Our target is the N-terminal domain of a bacterial PadR transcription regulator: MIKTNLSYYENWIVQARKGLLELMILNRLNKKGECYGYELVKELIAIPGSGLSEGTVYPLLSRLRVQGLVKTSLKESDEGPARKYYSLTGSGEETLNLMNEYWKTLISAE

Our starting binder is an antibody Fv: VH: EVQLVESGGGLVQPGGSLRLSCAASGFTFSSSQMHWVRQAPGKGLEWVAGINLKSGYAYYADSVKGRFTISADTSKNTAYLQMNSLRAEDTAVYYCARISKRSLTSFDYWGQGTLVTVSS VL: DIQMTQSPSSLSASVGDRVTITCRASQDTDNYVAWYQQKPGKAPKLLISWNDRLESGVPSRFSGSGSGTDFTLTISSLQPEDFATYYCQQNFPDTYTFGQGTKVEIK

The predicted pose of the binder on its target:
Amino acid sequence: MIKTNLSYYENWIVQARKGLLELMILNRLNKKGECYGYELVKELIAIPGSGLSEGTVYPLLSRLRVQGLVKTSLKESDEGPARKYYSLTGSGEETLNLMNEYWKTLISAE
Amino acid sequence: EVQLVESGGGLVQPGGSLRLSCAASGFTFSSSQMHWVRQAPGKGLEWVAGINLKSGYAYYADSVKGRFTISADTSKNTAYLQMNSLRAEDTAVYYCARISKRSLTSFDYWGQGTLVTVSS
Amino acid sequence: DIQMTQSPSSLSASVGDRVTITCRASQDTDNYVAWYQQKPGKAPKLLISWNDRLESGVPSRFSGSGSGTDFTLTISSLQPEDFATYYCQQNFPDTYTFGQGTKVEIK
Repeated sequence: MIKTNLSYYENWIVQARKGLLELMILNRLNKKGECYGYELVKELIAIPGSGLSEGTVYPLLSRLRVQGLVKTSLKESDEGPARKYYSLTGSGEETLNLMNEYWKTLISAE
Repeated sequence: EVQLVESGGGLVQPGGSLRLSCAASGFTFSSSQMHWVRQAPGKGLEWVAGINLKSGYAYYADSVKGRFTISADTSKNTAYLQMNSLRAEDTAVYYCARISKRSLTSFDYWGQGTLVTVSS
Repeated sequence: DIQMTQSPSSLSASVGDRVTITCRASQDTDNYVAWYQQKPGKAPKLLISWNDRLESGVPSRFSGSGSGTDFTLTISSLQPEDFATYYCQQNFPDTYTFGQGTKVEIK
């Protein structure tokens, strides 16, 4: 068990998550392209140590769509109900590039 | 004009079998998704089964899996529900419905329903 | 499997009243929510798909709203022809589930 400052770390990760989850979603979509929403959410929840839930991730996807950073499309499934796919918009790609450059700047400041 | 007409309902004993038919007209049947939804007397709606006619894939509610089979004959524009090993709790009005071509998720056209009664 | 719980199970209202029906999902539905109206002896009629998209020919007094697990059908000014039972429905990710229904009766 990590000693000293564990409670500070736990508070920090809570604050960091508020800003980082949207970045994670956008990067995942950028890497994979178009994703079936159900599978995207399951993949994000499965990240070790994430602490994410469906109740956290779906509202973020909705917010990103309303802000114009992601878009959805419907595709019929051969094996069930139609599937909603998420992908980046042009604005989403541009915003993600700015976010990644800022992150890169922070990390390389050492 | 989209029309769906169910037939084949009736009285049957527990453990018996019955085949329902849903005759479709007014739309391209062979690329549609067709579903059965039932309603027990005085109760709410319960989805039973669906079939994607383009792929032939069928899927079922847990309550009927292994006992009911959904199928279709595209040359007759007709969907079918074969019901085996019937139980009293299968007593219901059975509606056929199609998936909306606009929403791809919701049932925009329904038949009038056909009553199935499973009783000793 | 996602369960849909409607409330109230029934209500009485006067013509002109604003009526609100709620539906709670056991898990997030990604807005795969529809609302149906059913009158006695008739098949259900689709009112709203995708939570808030009004179907063609449905009066504008009907609206859907909500997100996550909580969804609402609103009738802004109840009319005599709105006597019916209303059902919510979801189909995420792989099955279709209806709520128990809400009867709307006129006083």

The site spans helical residues, including Y38, E54, Y58 and R65, and two strands joined by a loop running from E76 to A82. The antibody's heavy chain (HC) lies mostly along that loop, while its light chain (LC) reaches the helices, the strands and P81. Binder residues carry HC or LC, unlabelled residues are the target's, and numbering is sequential along each chain. Every structure and binding outcome here is computed, not measured. Each design is built on the best one so far, the template, and compared with it.

Should the binder carry HC L104N + LC D28W + LC Y96Q, its predicted affinity falls sharply. In the template, HC L104 rests against E76 and A82, LC D28 against Y58, and LC Y96 against P81. Two greasy side chains become polar and a small acid becomes bulky, but without a reliable pose we cannot say which matters.

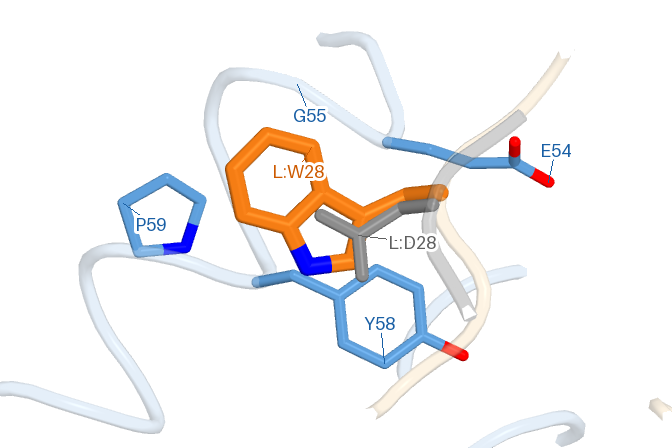
LC D28W near E54, G55, Y58 and P59, with the old side chain gray, the new one orange and target residues blue. Throughout, dashed lines are the polar contacts of just the one model drawn; the discussion ignores those that don't recur across predictions.

The LC Q27Y + LC N31E design is predicted to bind better than the template. LC Q27 only grazes E54, whereas the longer tyrosine hydrogen-bonds to it. LC E31 stays at the fringe of K84, like the asparagine before it. The tyrosine looks the likelier contributor, though contacts also shift elsewhere. Both mutations enter the template.

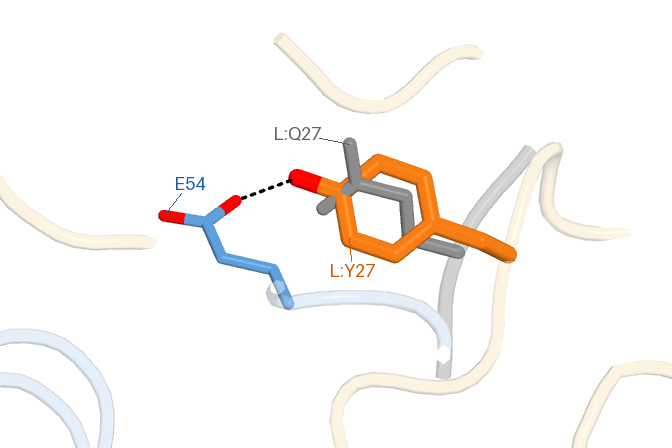
LC Q27Y beside E54, with the old binder laid onto the new pose.

Set against this template, HC Y57T + LC T29V is a much weaker predicted binder. HC T57 still touches E79, but LC V29 gives up the threonine's contact with Y58. Hydrogen bonds along the target loop rearrange, and HC L104 leaves L74. Either mutation could be responsible.

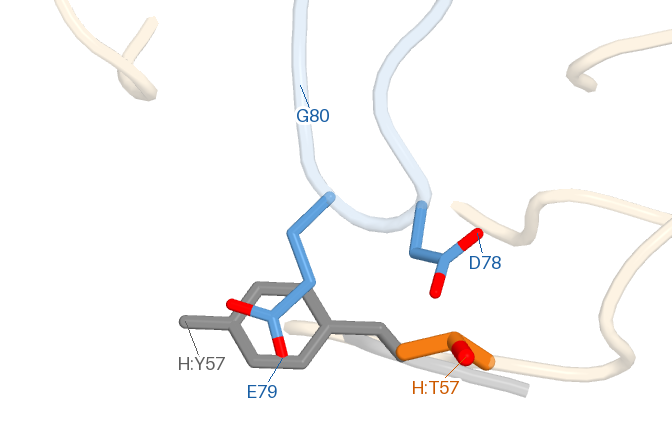
HC Y57T beside D78, E79 and G80.

If we introduce LC N91L, affinity is expected to rise. Both side chains sit against P81, but a proline ring offers an amide nothing to hydrogen-bond with, so leucine is plausibly the better partner. HC L104 also picks up A82. We carry this mutation forward.

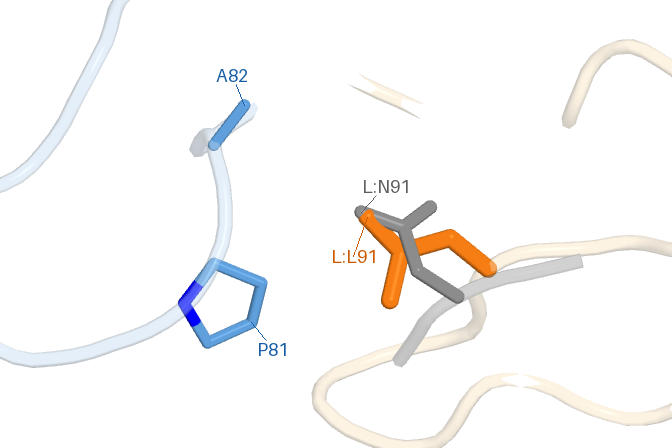
LC N91L beside P81 and A82.

With HC S55R + LC T29I + LC L91Y, we get a far worse predicted binder. The template's HC S55 hydrogen-bonds to the backbone of D78, LC T29 is peripheral, and LC L91 lies on P81. Every replacement is larger, so crowding is possible, but no trustworthy pose emerges to test that.

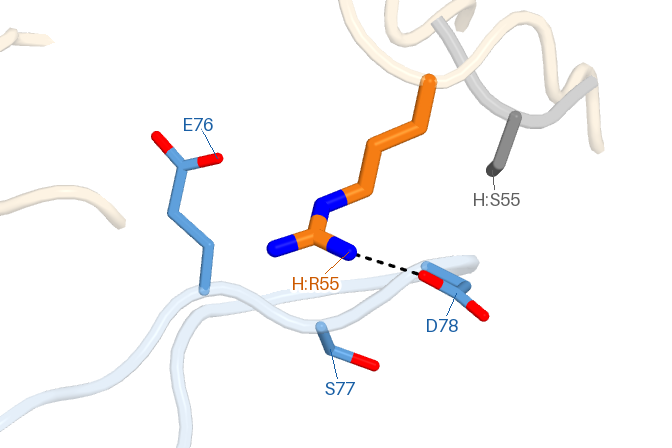
HC S55R near E76, S77 and D78.

HC Y59R, compared with the template, is weaker in the prediction. The tyrosine covers G80 and P81, while arginine keeps only P81. Glycine leaves the backbone exposed, and a flat ring probably lies on it better than a flexible, charged chain.

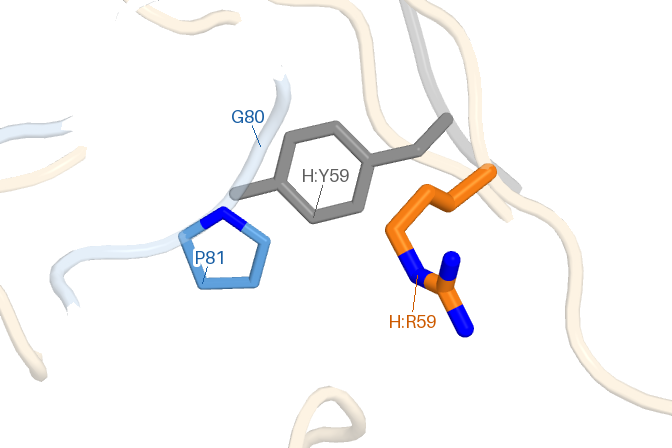
HC Y59R beside G80 and P81.

Give the binder HC S32Y + LC P93L + LC D94L, and its predicted affinity goes up. LC L93 extends the proline's contact with Y38 to E54 and Y58. LC L94 keeps the aspartate's contact with P81 and adds Y38. Leucines should suit these exposed rings, although the mutations arrive together and we cannot divide the credit. HC position 32 makes no lasting contact before or after, and LC Y27 loses its hydrogen bond while staying against E54. All three mutations join the template.

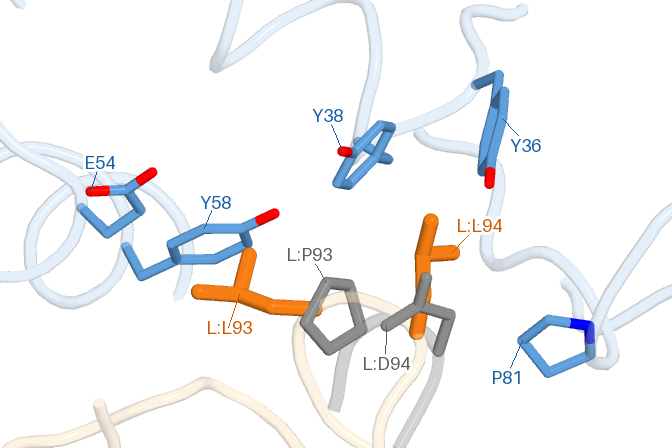
LC P93L + LC D94L among Y36, Y38, E54, Y58 and P81.

The HC Y57R + LC T29Y design is modelled as a far poorer binder than the new template. HC R57 keeps E79 but loses G80, and forms no salt bridge despite the nearby acids. LC Y29 gains a firmer contact with Y58 and a backbone hydrogen bond to K84, yet LC L93 comes away from E54 and Y58. One gain may be displacing another.

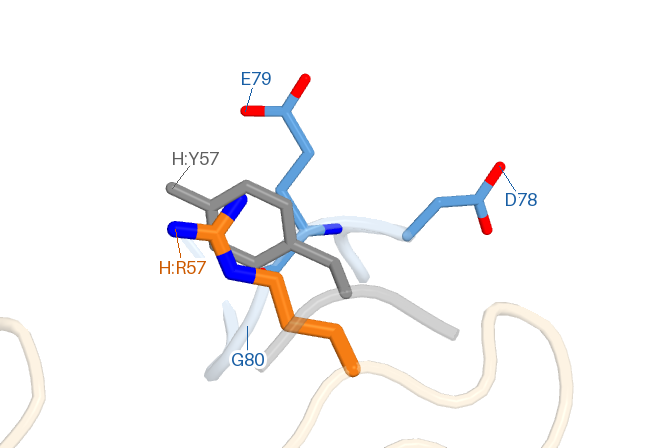
HC Y57R beside D78, E79 and G80.

Next to the template, HC N52Y + HC S55N + HC Y57K is a weaker predicted binder. HC Y52 trades the asparagine's hydrogen bond to the S77 backbone for contact with G80 and P81. HC N55 preserves the bond to D78, while HC K57 keeps E79 and loses G80. Again, a positive charge finds no salt bridge here.

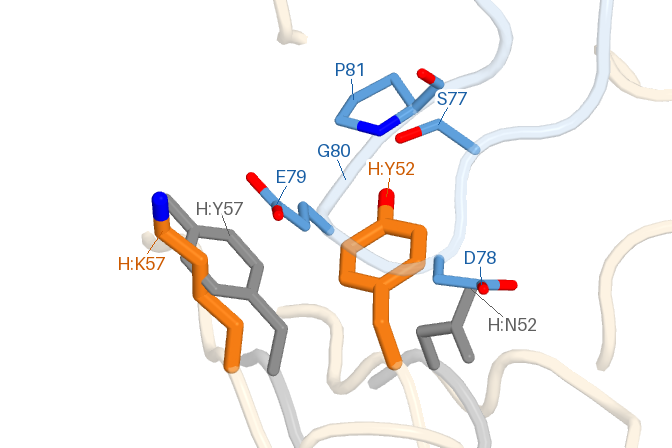
HC N52Y + HC Y57K along the loop from S77 to P81.

Should we make HC L104G + LC Y27Q + LC L93H, computed affinity drops steeply. HC G104 forms a backbone hydrogen bond with A82 but loses the leucine's packing across L74, K75, E76 and A82. LC Q27 withdraws from G55 and scarcely reaches E54. LC H93 keeps Y38 and hydrogen-bonds to Y36, leaving E54 and Y58. The whole pose shifts, and the new polar contacts apparently cannot replace the lost packing.

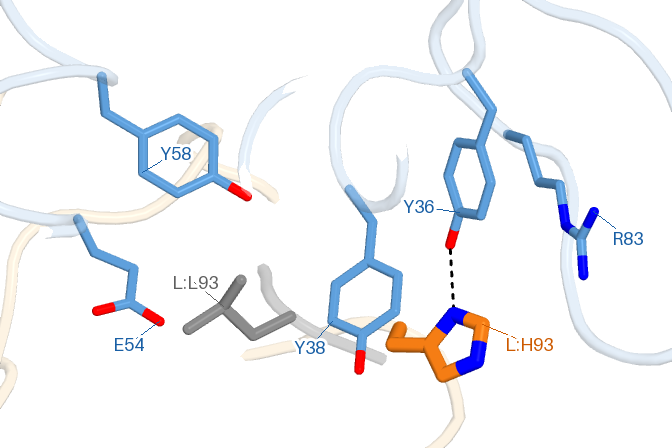
LC L93H among Y36, Y38, E54, Y58 and R83.

For HC K101S + HC L104I + LC D30S, the prediction is a much worse binder than the template. HC S101 loses the lysine's salt bridge to E76, and HC I104 no longer reaches K75. LC S30 still hydrogen-bonds to R65, but the aspartate's salt bridges to R65 and K84 go, along with its hydrogen bond to Y86. Lost charge pairing is a reasonable explanation, though no mutation is isolated.

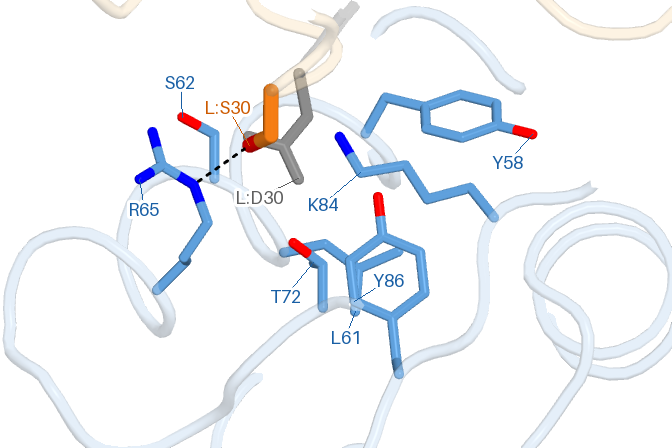
LC D30S with S62, R65, K84 and Y86 among its neighbours.

The HC Y57R + HC L104G + LC L93H design, set against the template, is predicted to be far weaker. It alters side chains that cover the loop, the adjoining strand and the helices all at once. The modelled pose is too uncertain to tell us what replaces those contacts.

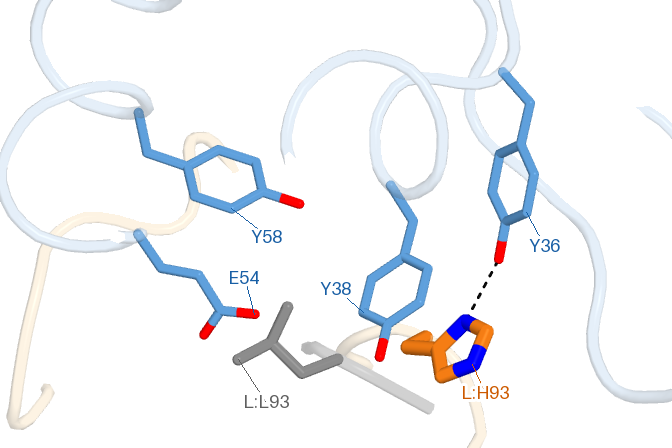
LC L93H near Y36, Y38, E54 and Y58.

If the binder carries HC L104G alone, its expected affinity falls a long way. The leucine spans L74, K75, E76 and A82, whereas glycine merely brushes L74 and A82. This side chain seems to fill the space where the strands meet the loop, and its removal could account for much of the loss in the earlier designs containing it.

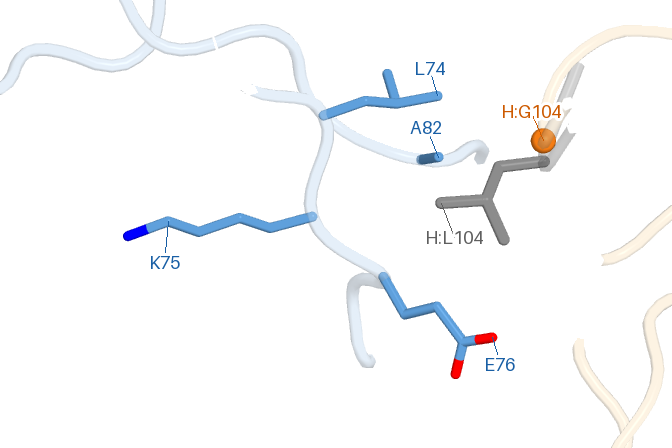
HC L104G beside L74, K75, E76 and A82.

LC L94T gives a much poorer predicted binder than the template. Threonine keeps P81 but lets go of Y38, and LC Y27 comes off E54 and G55. New salt bridges from LC D28 and LC E31 to R65 do not compensate. Leucine's longer nonpolar reach probably links the two rings and steadies the light chain.

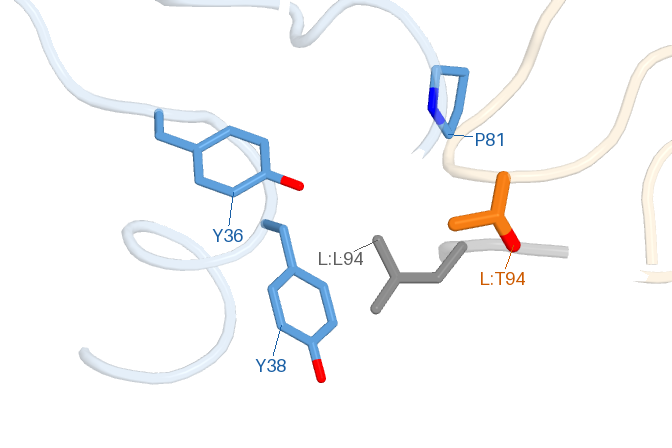
LC L94T beside Y36, Y38 and P81.

Measured against the template only in the model, HC Y59P is a weaker binder. Proline holds neither G80 nor P81, and neighbouring contacts go too, including the hydrogen bond from HC Q33 to the G80 backbone. It lacks the tyrosine's reach and may also strain the local backbone.

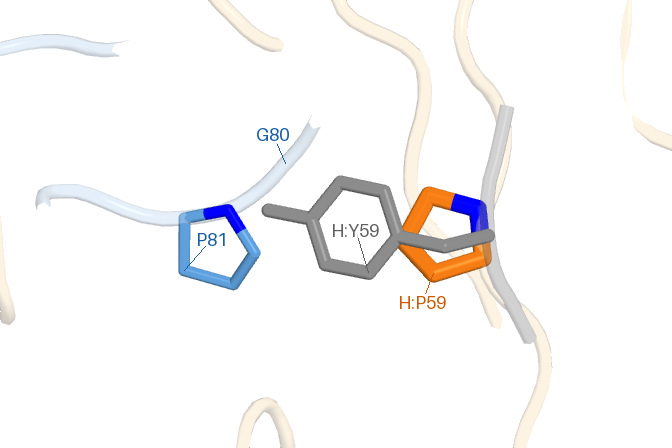
HC Y59P near G80 and P81.

Should we revert with LC Y27Q alone, predicted affinity falls heavily. The tyrosine lies against E54 and G55, while glutamine makes no stable contact, and LC D28 slips off P59. Since this template already lacks the hydrogen bond to E54, the ring's packing is probably what counts.

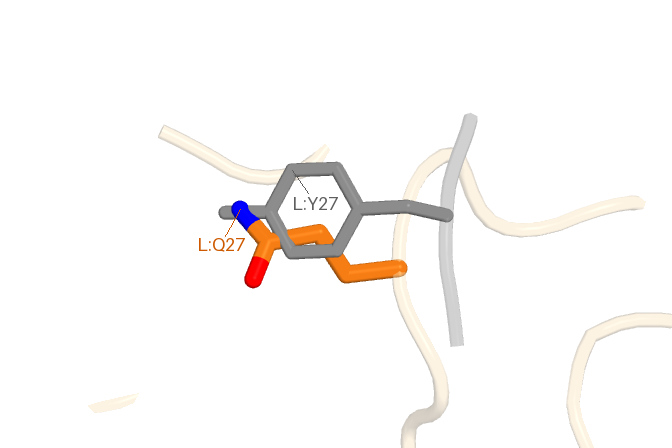
LC Y27Q, with the old binder laid onto the new pose and no target residue close enough to draw.

The LC Y27Q + LC L93D design is computed to bind far worse than the template. LC Q27 only skims the helix. LC D93 keeps Y38, loses Y58 and puts a negative charge near E54. Repulsion is plausible, but the glutamine alone already causes a large predicted loss, so the aspartate's share is unclear.

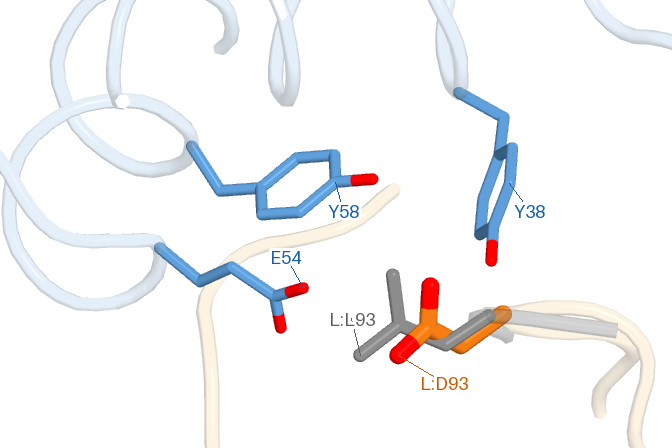
LC L93D beside Y38, E54 and Y58.

HC Y59L, set beside the template, is a weaker predicted binder. Leucine retains P81 but misses G80. Arginine and proline also lose G80, which suggests that this position needs the broad face of a ring, beyond simple hydrophobicity.

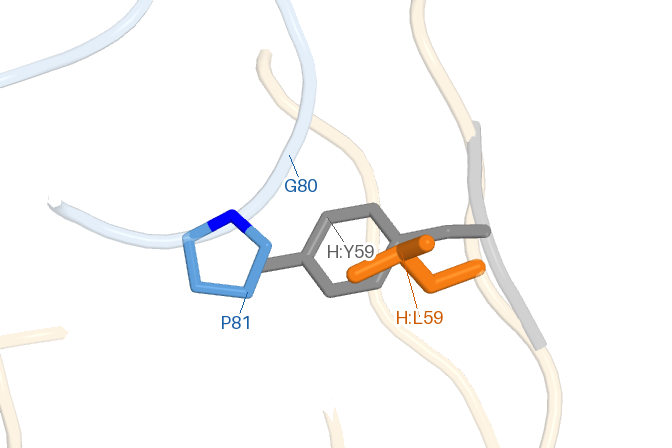
HC Y59L beside G80 and P81.

Our best design, then, carries HC S32Y + LC Q27Y + LC N31E + LC N91L + LC P93L + LC D94L. It has a confidently modelled interface and is predicted to bind far better than the starting antibody.

Its sequence is: VH: EVQLVESGGGLVQPGGSLRLSCAASGFTFSSYQMHWVRQAPGKGLEWVAGINLKSGYAYYADSVKGRFTISADTSKNTAYLQMNSLRAEDTAVYYCARISKRSLTSFDYWGQGTLVTVSS VL: DIQMTQSPSSLSASVGDRVTITCRASYDTDEYVAWYQQKPGKAPKLLISWNDRLESGVPSRFSGSGSGTDFTLTISSLQPEDFATYYCQQLFLLTYTFGQGTKVEIK

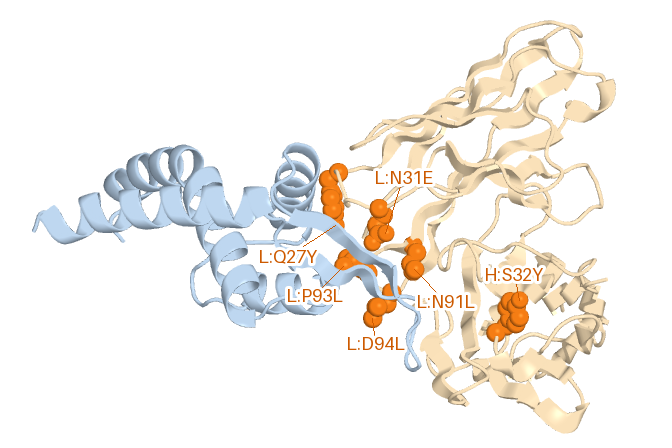
The final complex, with the target pale blue, the binder pale orange and side chains that differ from the start as orange spheres.

So what does this target want? The predictions favor well-fitted nonpolar and aromatic side chains over its exposed rings and glycines. Single mutations give the clearest evidence: leucine at LC 91 against P81, leucine at LC 94 between Y38 and P81, leucine at HC 104 across L74 to E76 and A82, tyrosine at LC 27 on E54 and G55, and tyrosine at HC 59 over G80 and P81.

Combined mutations give softer support for LC L93 among Y38, E54 and Y58, and for HC Y57 along E79 and G80. They also favor keeping the polar contacts: HC N52 and HC S55 bonded to the loop backbone, HC K101 paired with E76, and LC D30 paired with R65 and K84.

The predictions argue against shrinking the packing side chains or making them polar. More tentatively, they argue against an acid beside E54, and against a positive charge at HC 57 just because the loop is acidic. In these models, new hydrogen bonds and salt bridges repeatedly fail to make up for lost packing.